The starting design was a nanobody (VHH) modelled against a polymerase nucleotidyl transferase domain-containing protein from Flavobacterium. Its CDR3 lay along a target strand, while CDR2 and part of the framework rested against a helical surface. All structures and binding outcomes described here were computed, and none came from an assay.

Target sequence: MEVNIINEIKTIAERYCDHSFFVFGSYITNGKTYGDIDILIIYKTIDHIEQIRRDFQKINSYEIFHLMFLSYEEEEEIKFIKKVEAVDISGNWQL

Starting nanobody, numbered sequentially rather than by an antibody scheme: EVQLVESGGGVVQPGGSLRLSCVASRILFDRSLMAWYRQTPGNQRDWLATISKEDKTSYADSVKGRFTVSRDNAKNTVYLQMNSLRPEDTALYYCRDYNRLYWGQGTLVTVSS

A model of the two together, with the target as the first chain:
């Protein structure tokens, strides 16, 4: 697992303490990047979504990030974290 | 920009069926979690169903067993098959893309005699 990529994602997550950041998909199952890195963001307010996109675009890596956004209410209803066994990178999740 | 277009709404009697379609334009649809919501006047949108890029589905309790979500990645289309329709299913139905957080304009379903 690329330590620099995980640290870059954690650095972004620290800017949004009310939001939770997870990794899921092939990045988790294969232990290394074999395509897009799937990131799930549980957001509190929609106002930060575009800034989060810009922050990921600034990561100087040719990795492709596929961002997926759920509100807390949507995650409670859908339970996507459990379905895909997403890994909490931010440490902010309390469900 | 992703554009989402719902269609297939209409007027149907209780117990009837409808199939809704949602076509996504200008984005690779098969990489997104897609959902159906509905909204009645004066209320927030209610989640109904999701379908993942791996065709895994989830449903709200109010529609489980009556509604089926599916997708056709070649057509960038998500479907909602609605059976055993009831008057309380009368609503504006929306699809949603969780990558770009877009809503369509909605398609109206009216269930009445």
């Amino acid at each position: 697992m690329e330590v620099n990529i995980i640290n870059e994602i954690k650095t972004i997550a620290e800017r949004y303490c009310d939001h939770s950041f997870f990794v899921f998909g092939s990045y988790i199952t294969n232990g290394k990047t074999y395509g897009d890195i799937d990131i799930l963001i549980i957001y509190k307010t929609i106002d930060h979504i575009e800034q989060i996109r810009r922050d990921f675009q600034k990561i100087n890596s040719y990795e492709i990030f596929h961002l997926m956004f759920l509100s807390y209410e949507e995650e409670e209803e859908i339970k996507f974290i459990k379905k895909v066994e997403a890994v909490d990178i931010s440490g902010n999740w309390q469900l | 920009e992703v554009q989402l277009v719902e269609s297939g709404g209409g007027v149907v009697q209780p117990g009837g069926s409808l199939r809704l379609s949602c076509v996504a334009s200008r984005i690779l649809f098969d990489r997104s979690l897609m959902a159906w919501y509905r909204q009645t006047p004066g209320n927030q949108r209610d989640w109904l169903a999701t379908i993942s890029k791996e065709d895994k589905t989830s449903y709200a309790d109010s529609v489980k067993g009556r509604f089926t979500v599916s997708r056709d990645n070649a057509k960038n289309t998500v479907y909602l098959q609605m059976n055993s329709l009831r008057p309380e299913d009368t609503a504006l139905y929306y699809c949603r893309d969780y990558n770009r957080l877009y809503w369509g304009q909605g398609t109206l379903v009216t269930v009445s005699s």

In CDR3, Tyr98 paired its backbone with target Phe69, Asn99 hydrogen-bonded to target Arg53 and Leu67, and Leu101 packed against target Tyr43, Ile46, Ile49 and Phe69. Nanobody Arg31, Lys53 and Arg96 formed salt bridges with target Asp36, Asp38 and Glu74, respectively. Framework Trp47 leaned on target Glu77 and Ile78. Each variant was built on the running best, initially this design.

Predicted binding by the p.Ser58Arg and p.Tyr98His variant trailed that of the running best. Ser58 in CDR2 had touched target Lys83, and Tyr98 had packed on target Leu70 and Ile78. No reliable pose emerged. Arginine may have repelled the lysine, or histidine may have covered the nonpolar surface poorly, but the effects could not be separated.

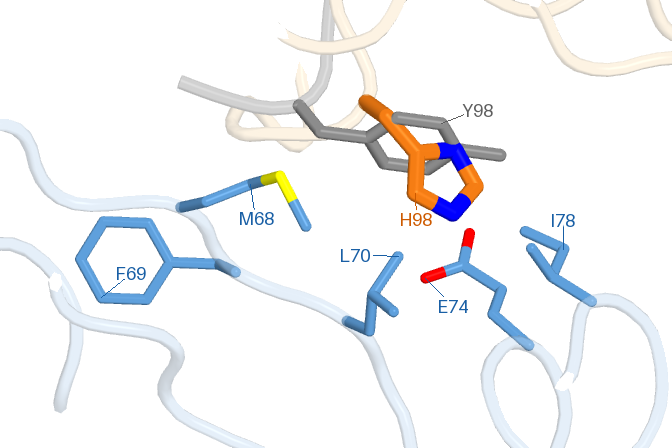
p.Tyr98His overlaid on the earlier pose near target Phe69, Leu70 and Ile78, with the old side chain gray, the new one orange and target residues blue. Throughout, dashed lines are the polar contacts of just the one model drawn; the text follows the consensus of the predictions, so the two can differ.

With p.Arg31Asp and p.Arg100Glu, modelled affinity was lower, and the binding mode became uncertain. Arg31 in CDR1 had engaged target Asp36 and His66, while Arg100 in CDR3 had sat near the like charge of target Arg53. Placing an acid beside Asp36 was a plausible liability, although this pair alone could not establish the cause.

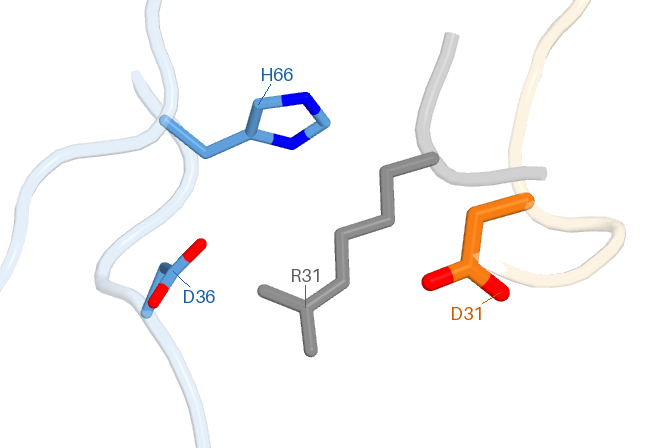
p.Arg31Asp with target Asp36 and His66.

The substitution p.Leu33Glu was predicted to be unfavorable for binding. Leu33 in CDR1 had nestled against target Met68 and Phe80, and the variant found no convincing placement. A carboxylate there would probably have shed water without gaining a polar partner.

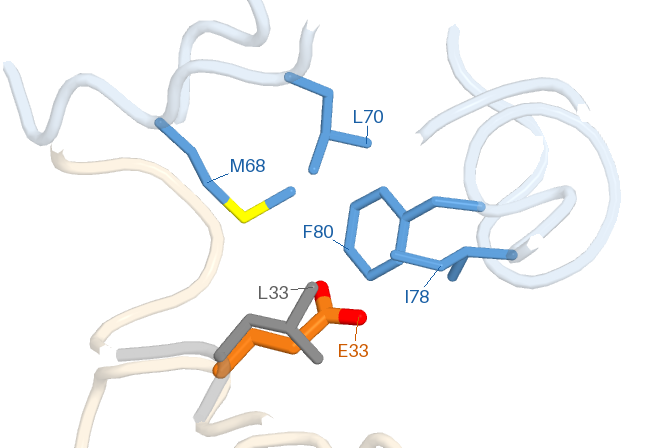
p.Leu33Glu overlaid on the earlier pose near target Met68 and Phe80.

Following p.Arg100Ile, computed affinity was maintained. Isoleucine removed the like charge near target Arg53 but only grazed that residue. Nanobody Tyr98 gained contact with target Met68, while Thr50 lost its packing on target Ile78. Removing the repulsion apparently offered no net benefit by itself.

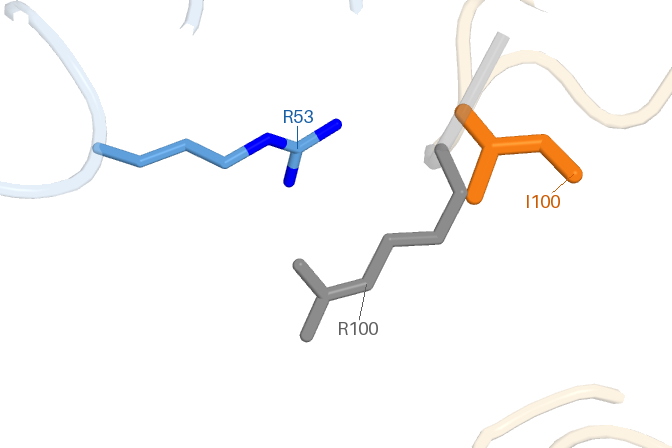
p.Arg100Ile with target Arg53.

Binding by the p.Ser52Ile variant was predicted to surpass that of the running best. Serine at this CDR2 position had made no steady contact, whereas isoleucine packed on target Phe80 and Lys83, probably burying otherwise unused nonpolar surface. Nanobody Ser32 also reached target Met68, although Arg31 lost its salt bridge to target Asp36 and its hydrogen bond to His66. This variant became the running best.

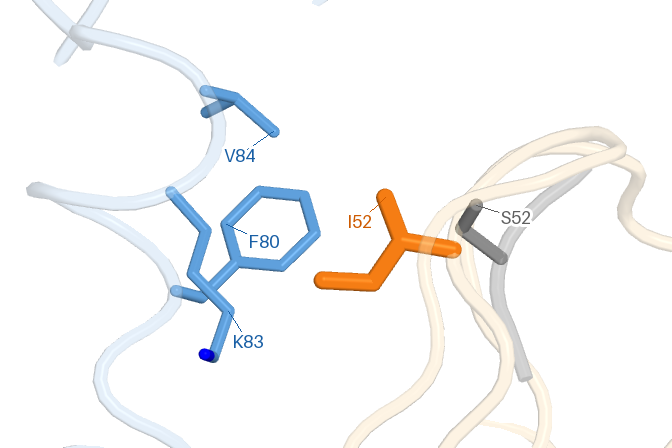
p.Ser52Ile with target Phe80, Lys83 and Val84.

The p.Asp30His variant's expected affinity was about the same as that of the running best. Asp30 in CDR1 had touched target His66, but histidine found no lasting partner. Nanobody Arg31 recovered its bonds to target Asp36 and His66, while Ile52 and Lys56 lost contact with target Lys83. These changes may have cancelled out, and the substitution was not kept.

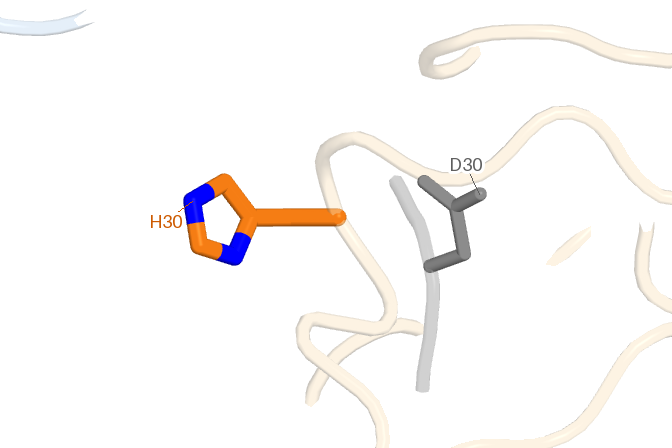
p.Asp30His, with the old nanobody overlaid on the new pose and no target residue near enough to draw.

In the model, p.Arg96Asn was strongly unfavorable for binding. Arg96 in CDR3 had formed a salt bridge with target Glu74. Asparagine had neither its reach nor its charge, and no dependable pose remained.

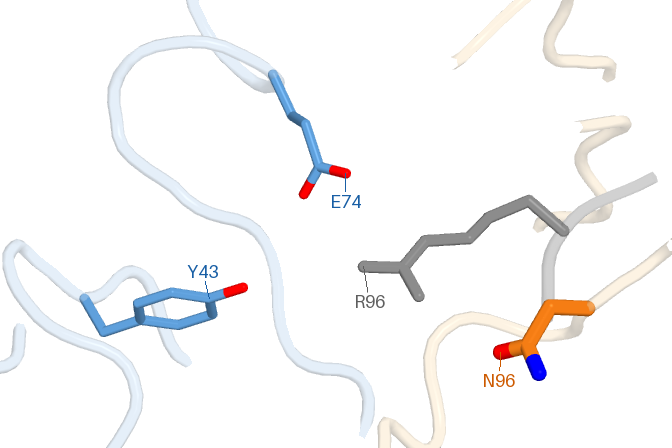
p.Arg96Asn with target Tyr43 and Glu74.

After p.Arg96Met, predicted affinity fell sharply, again without a well-defined complex. Methionine preserved much of arginine's length but could not pair with target Glu74, suggesting that the charged tip mattered more than the flexible stem.

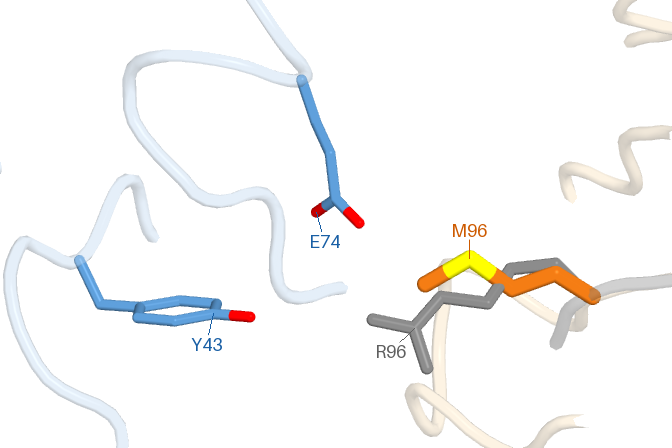
p.Arg96Met overlaid on the earlier pose near target Tyr43 and Glu74.

Modelled binding by the p.Leu101Phe variant fell short of the running best. Phenylalanine touched the same target residues as leucine: Tyr43, Ile46, Ile49 and Phe69. Elsewhere, nanobody Arg31 regained target Asp36, while Ser32 and Ile52 slipped from target Met68 and Lys83. The contacts gave no clear explanation, though the rigid ring may have fitted less comfortably.

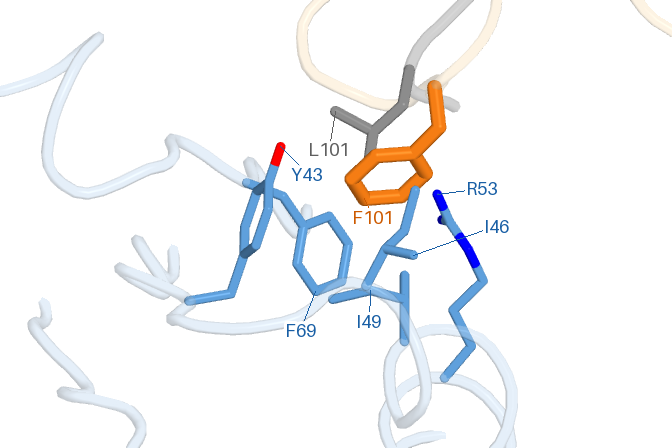
p.Leu101Phe with target Tyr43, Ile46, Ile49 and Phe69.

The p.Thr50Val variant was computed to have much the same affinity as the running best. Both of these similarly shaped side chains merely brushed target Ile78 from CDR2, so exchanging a hydroxyl for a methyl group probably buried little extra surface. Threonine stayed.

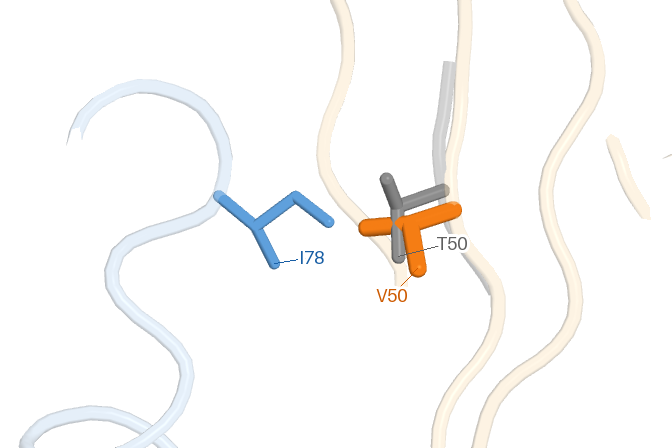
p.Thr50Val with target Ile78.

Together, p.Lys56Glu and p.Tyr98Leu were predicted to be unfavorable. In CDR2, glutamate gave up the hydrogen bond from Lys56 to the backbone of target Lys83. Leu98 retained the backbone pairing with target Phe69 and the packing on Leu70, but no longer covered Glu74 or Ile78. Either loss could have outweighed the polar contacts gained elsewhere.

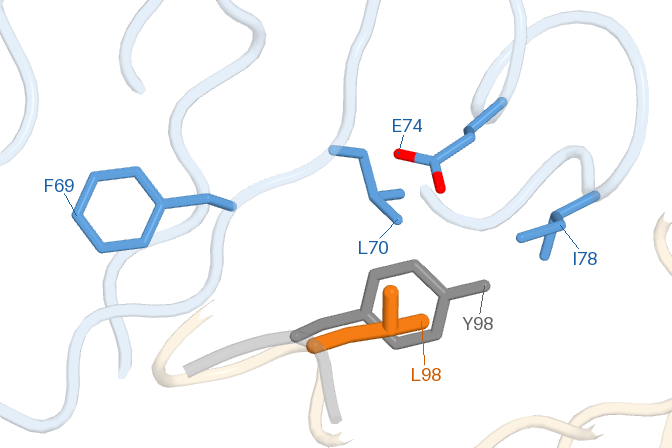
p.Tyr98Leu with target Phe69, Leu70, Glu74 and Ile78.

Following p.Ser58Asp and p.Arg96Phe, computed affinity decreased. Serine had scarcely reached target Lys83, whereas Asp58 formed a salt bridge with it. Phe96, however, lost the bridge to target Glu74 and made no steady contact. The complex remained defined, unlike those with the other replacements of Arg96, but neither substitution could be credited for that alone.

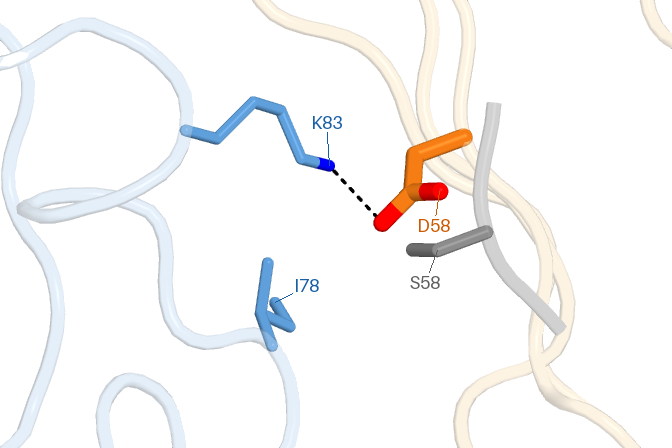
p.Ser58Asp with target Ile78 and Lys83.

Predicted binding by the p.Tyr98Ser variant lagged far behind the running best, and its position on the target was unresolved. Serine could in principle keep the backbone pairing with target Phe69, so the likely deficit was the missing ring over Leu70, Glu74 and Ile78.

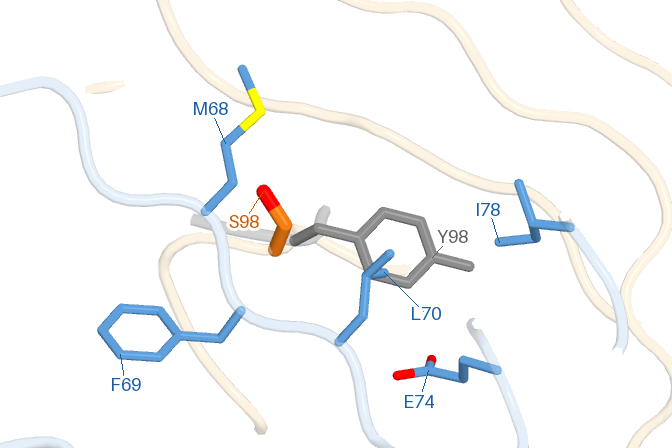
p.Tyr98Ser with target Phe69, Leu70, Glu74 and Ile78.

The p.Tyr98Val variant's modelled affinity was much lower than that of the running best, with no trustworthy pose. Valine was nonpolar but short, and presumably could not span target Leu70 and Ile78 as tyrosine had.

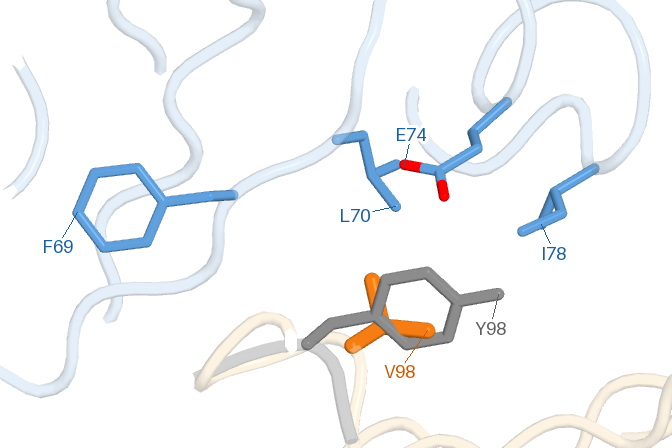
p.Tyr98Val overlaid on the earlier pose near target Leu70, Glu74 and Ile78.

The substitution p.Tyr98Trp was computed to be highly unfavorable and yielded no credible arrangement. Tryptophan supplied ample aromatic surface, but may have been too broad for the space beside target Leu70 and Ile78. Taken together, the replacements suggested a need for tyrosine's particular shape.

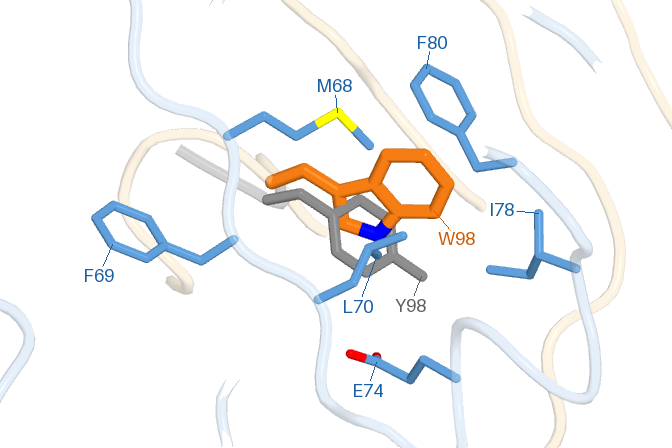
p.Tyr98Trp with target Met68, Leu70, Ile78 and Phe80.

With p.Lys56Leu and p.Arg100Glu, predicted affinity increased. Leu56 surrendered the hydrogen bond to target Lys83 and lightly touched Val84, while Glu100 turned the repulsion with target Arg53 into a salt bridge. Nanobody Arg31 also paired with target Asp38 and Ile52 reached target Phe24, although some packing was lost, including that of Leu101 on target Tyr43. The Glu100 bridge was an appealing explanation, and would point to p.Arg31Asp as the problem in the earlier pair, but p.Arg100Glu was never tested alone. Both substitutions entered the running best.

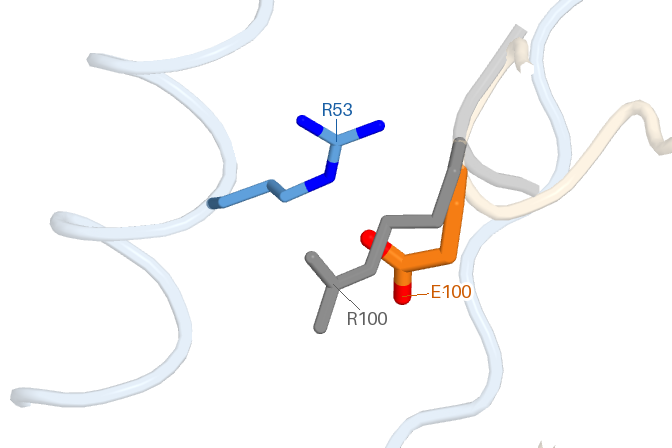
p.Arg100Glu with target Arg53.

Binding by the p.Phe29Thr variant was predicted to exceed that of the running best. Neither side chain at this CDR1 position touched the target steadily, and the only gain was packing of nanobody Arg31 on target Asp38. Direct contacts did not explain the result, though the loop may have settled differently. The substitution was kept.

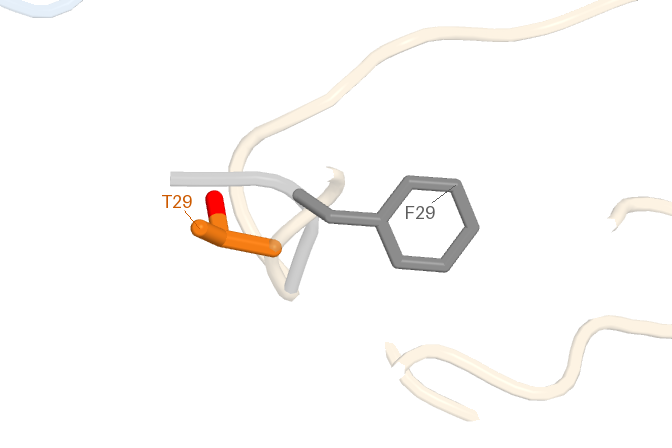
p.Phe29Thr, with no target residue near enough to draw.

The overall best design carried p.Phe29Thr, p.Ser52Ile, p.Lys56Leu and p.Arg100Glu. It was predicted to bind far better than the starting design, with a confidently modelled interface.

Final sequence: EVQLVESGGGVVQPGGSLRLSCVASRILTDRSLMAWYRQTPGNQRDWLATIIKEDLTSYADSVKGRFTVSRDNAKNTVYLQMNSLRPEDTALYYCRDYNELYWGQGTLVTVSS

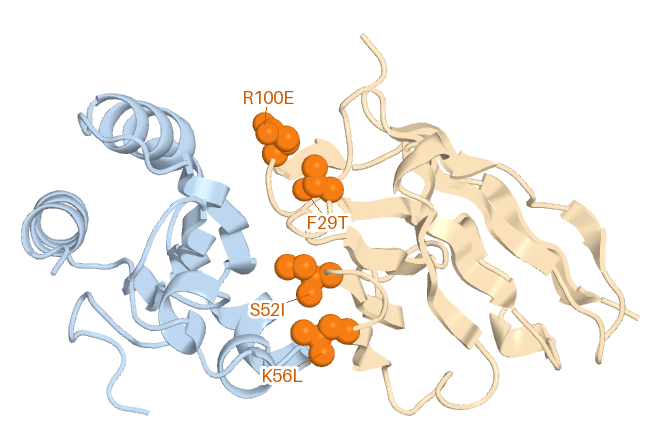
The final complex, with the target pale blue, the nanobody pale orange and the side chains that differ from the start as orange spheres.

The predictions favored a nanobody with closely fitted side chains over the target's nonpolar patches. Tyr98 covered target Leu70 and Ile78 while pairing with the Phe69 backbone, and Asn99 secured the adjacent Leu67. Leucine suited position 101, against target Ile46, Ile49 and Phe69. Aliphatic side chains at positions 33 and 52 covered target Met68 and Phe80, supported by Trp47 on target Ile78 and Leu56 on target Lys83.

Around this packing, the models favored complementary charges: Arg31 facing target Asp36 and Asp38 and, more tentatively, Glu100 facing target Arg53. They also favored keeping Arg96, since every variant replacing it fared worse, even though its bridge to target Glu74 was not among the final design's steady contacts. The changes they disfavored most clearly were an acid at position 33, an aromatic ring at 101, a neutral residue at 96, and either a smaller or a bulkier side chain in place of Tyr98.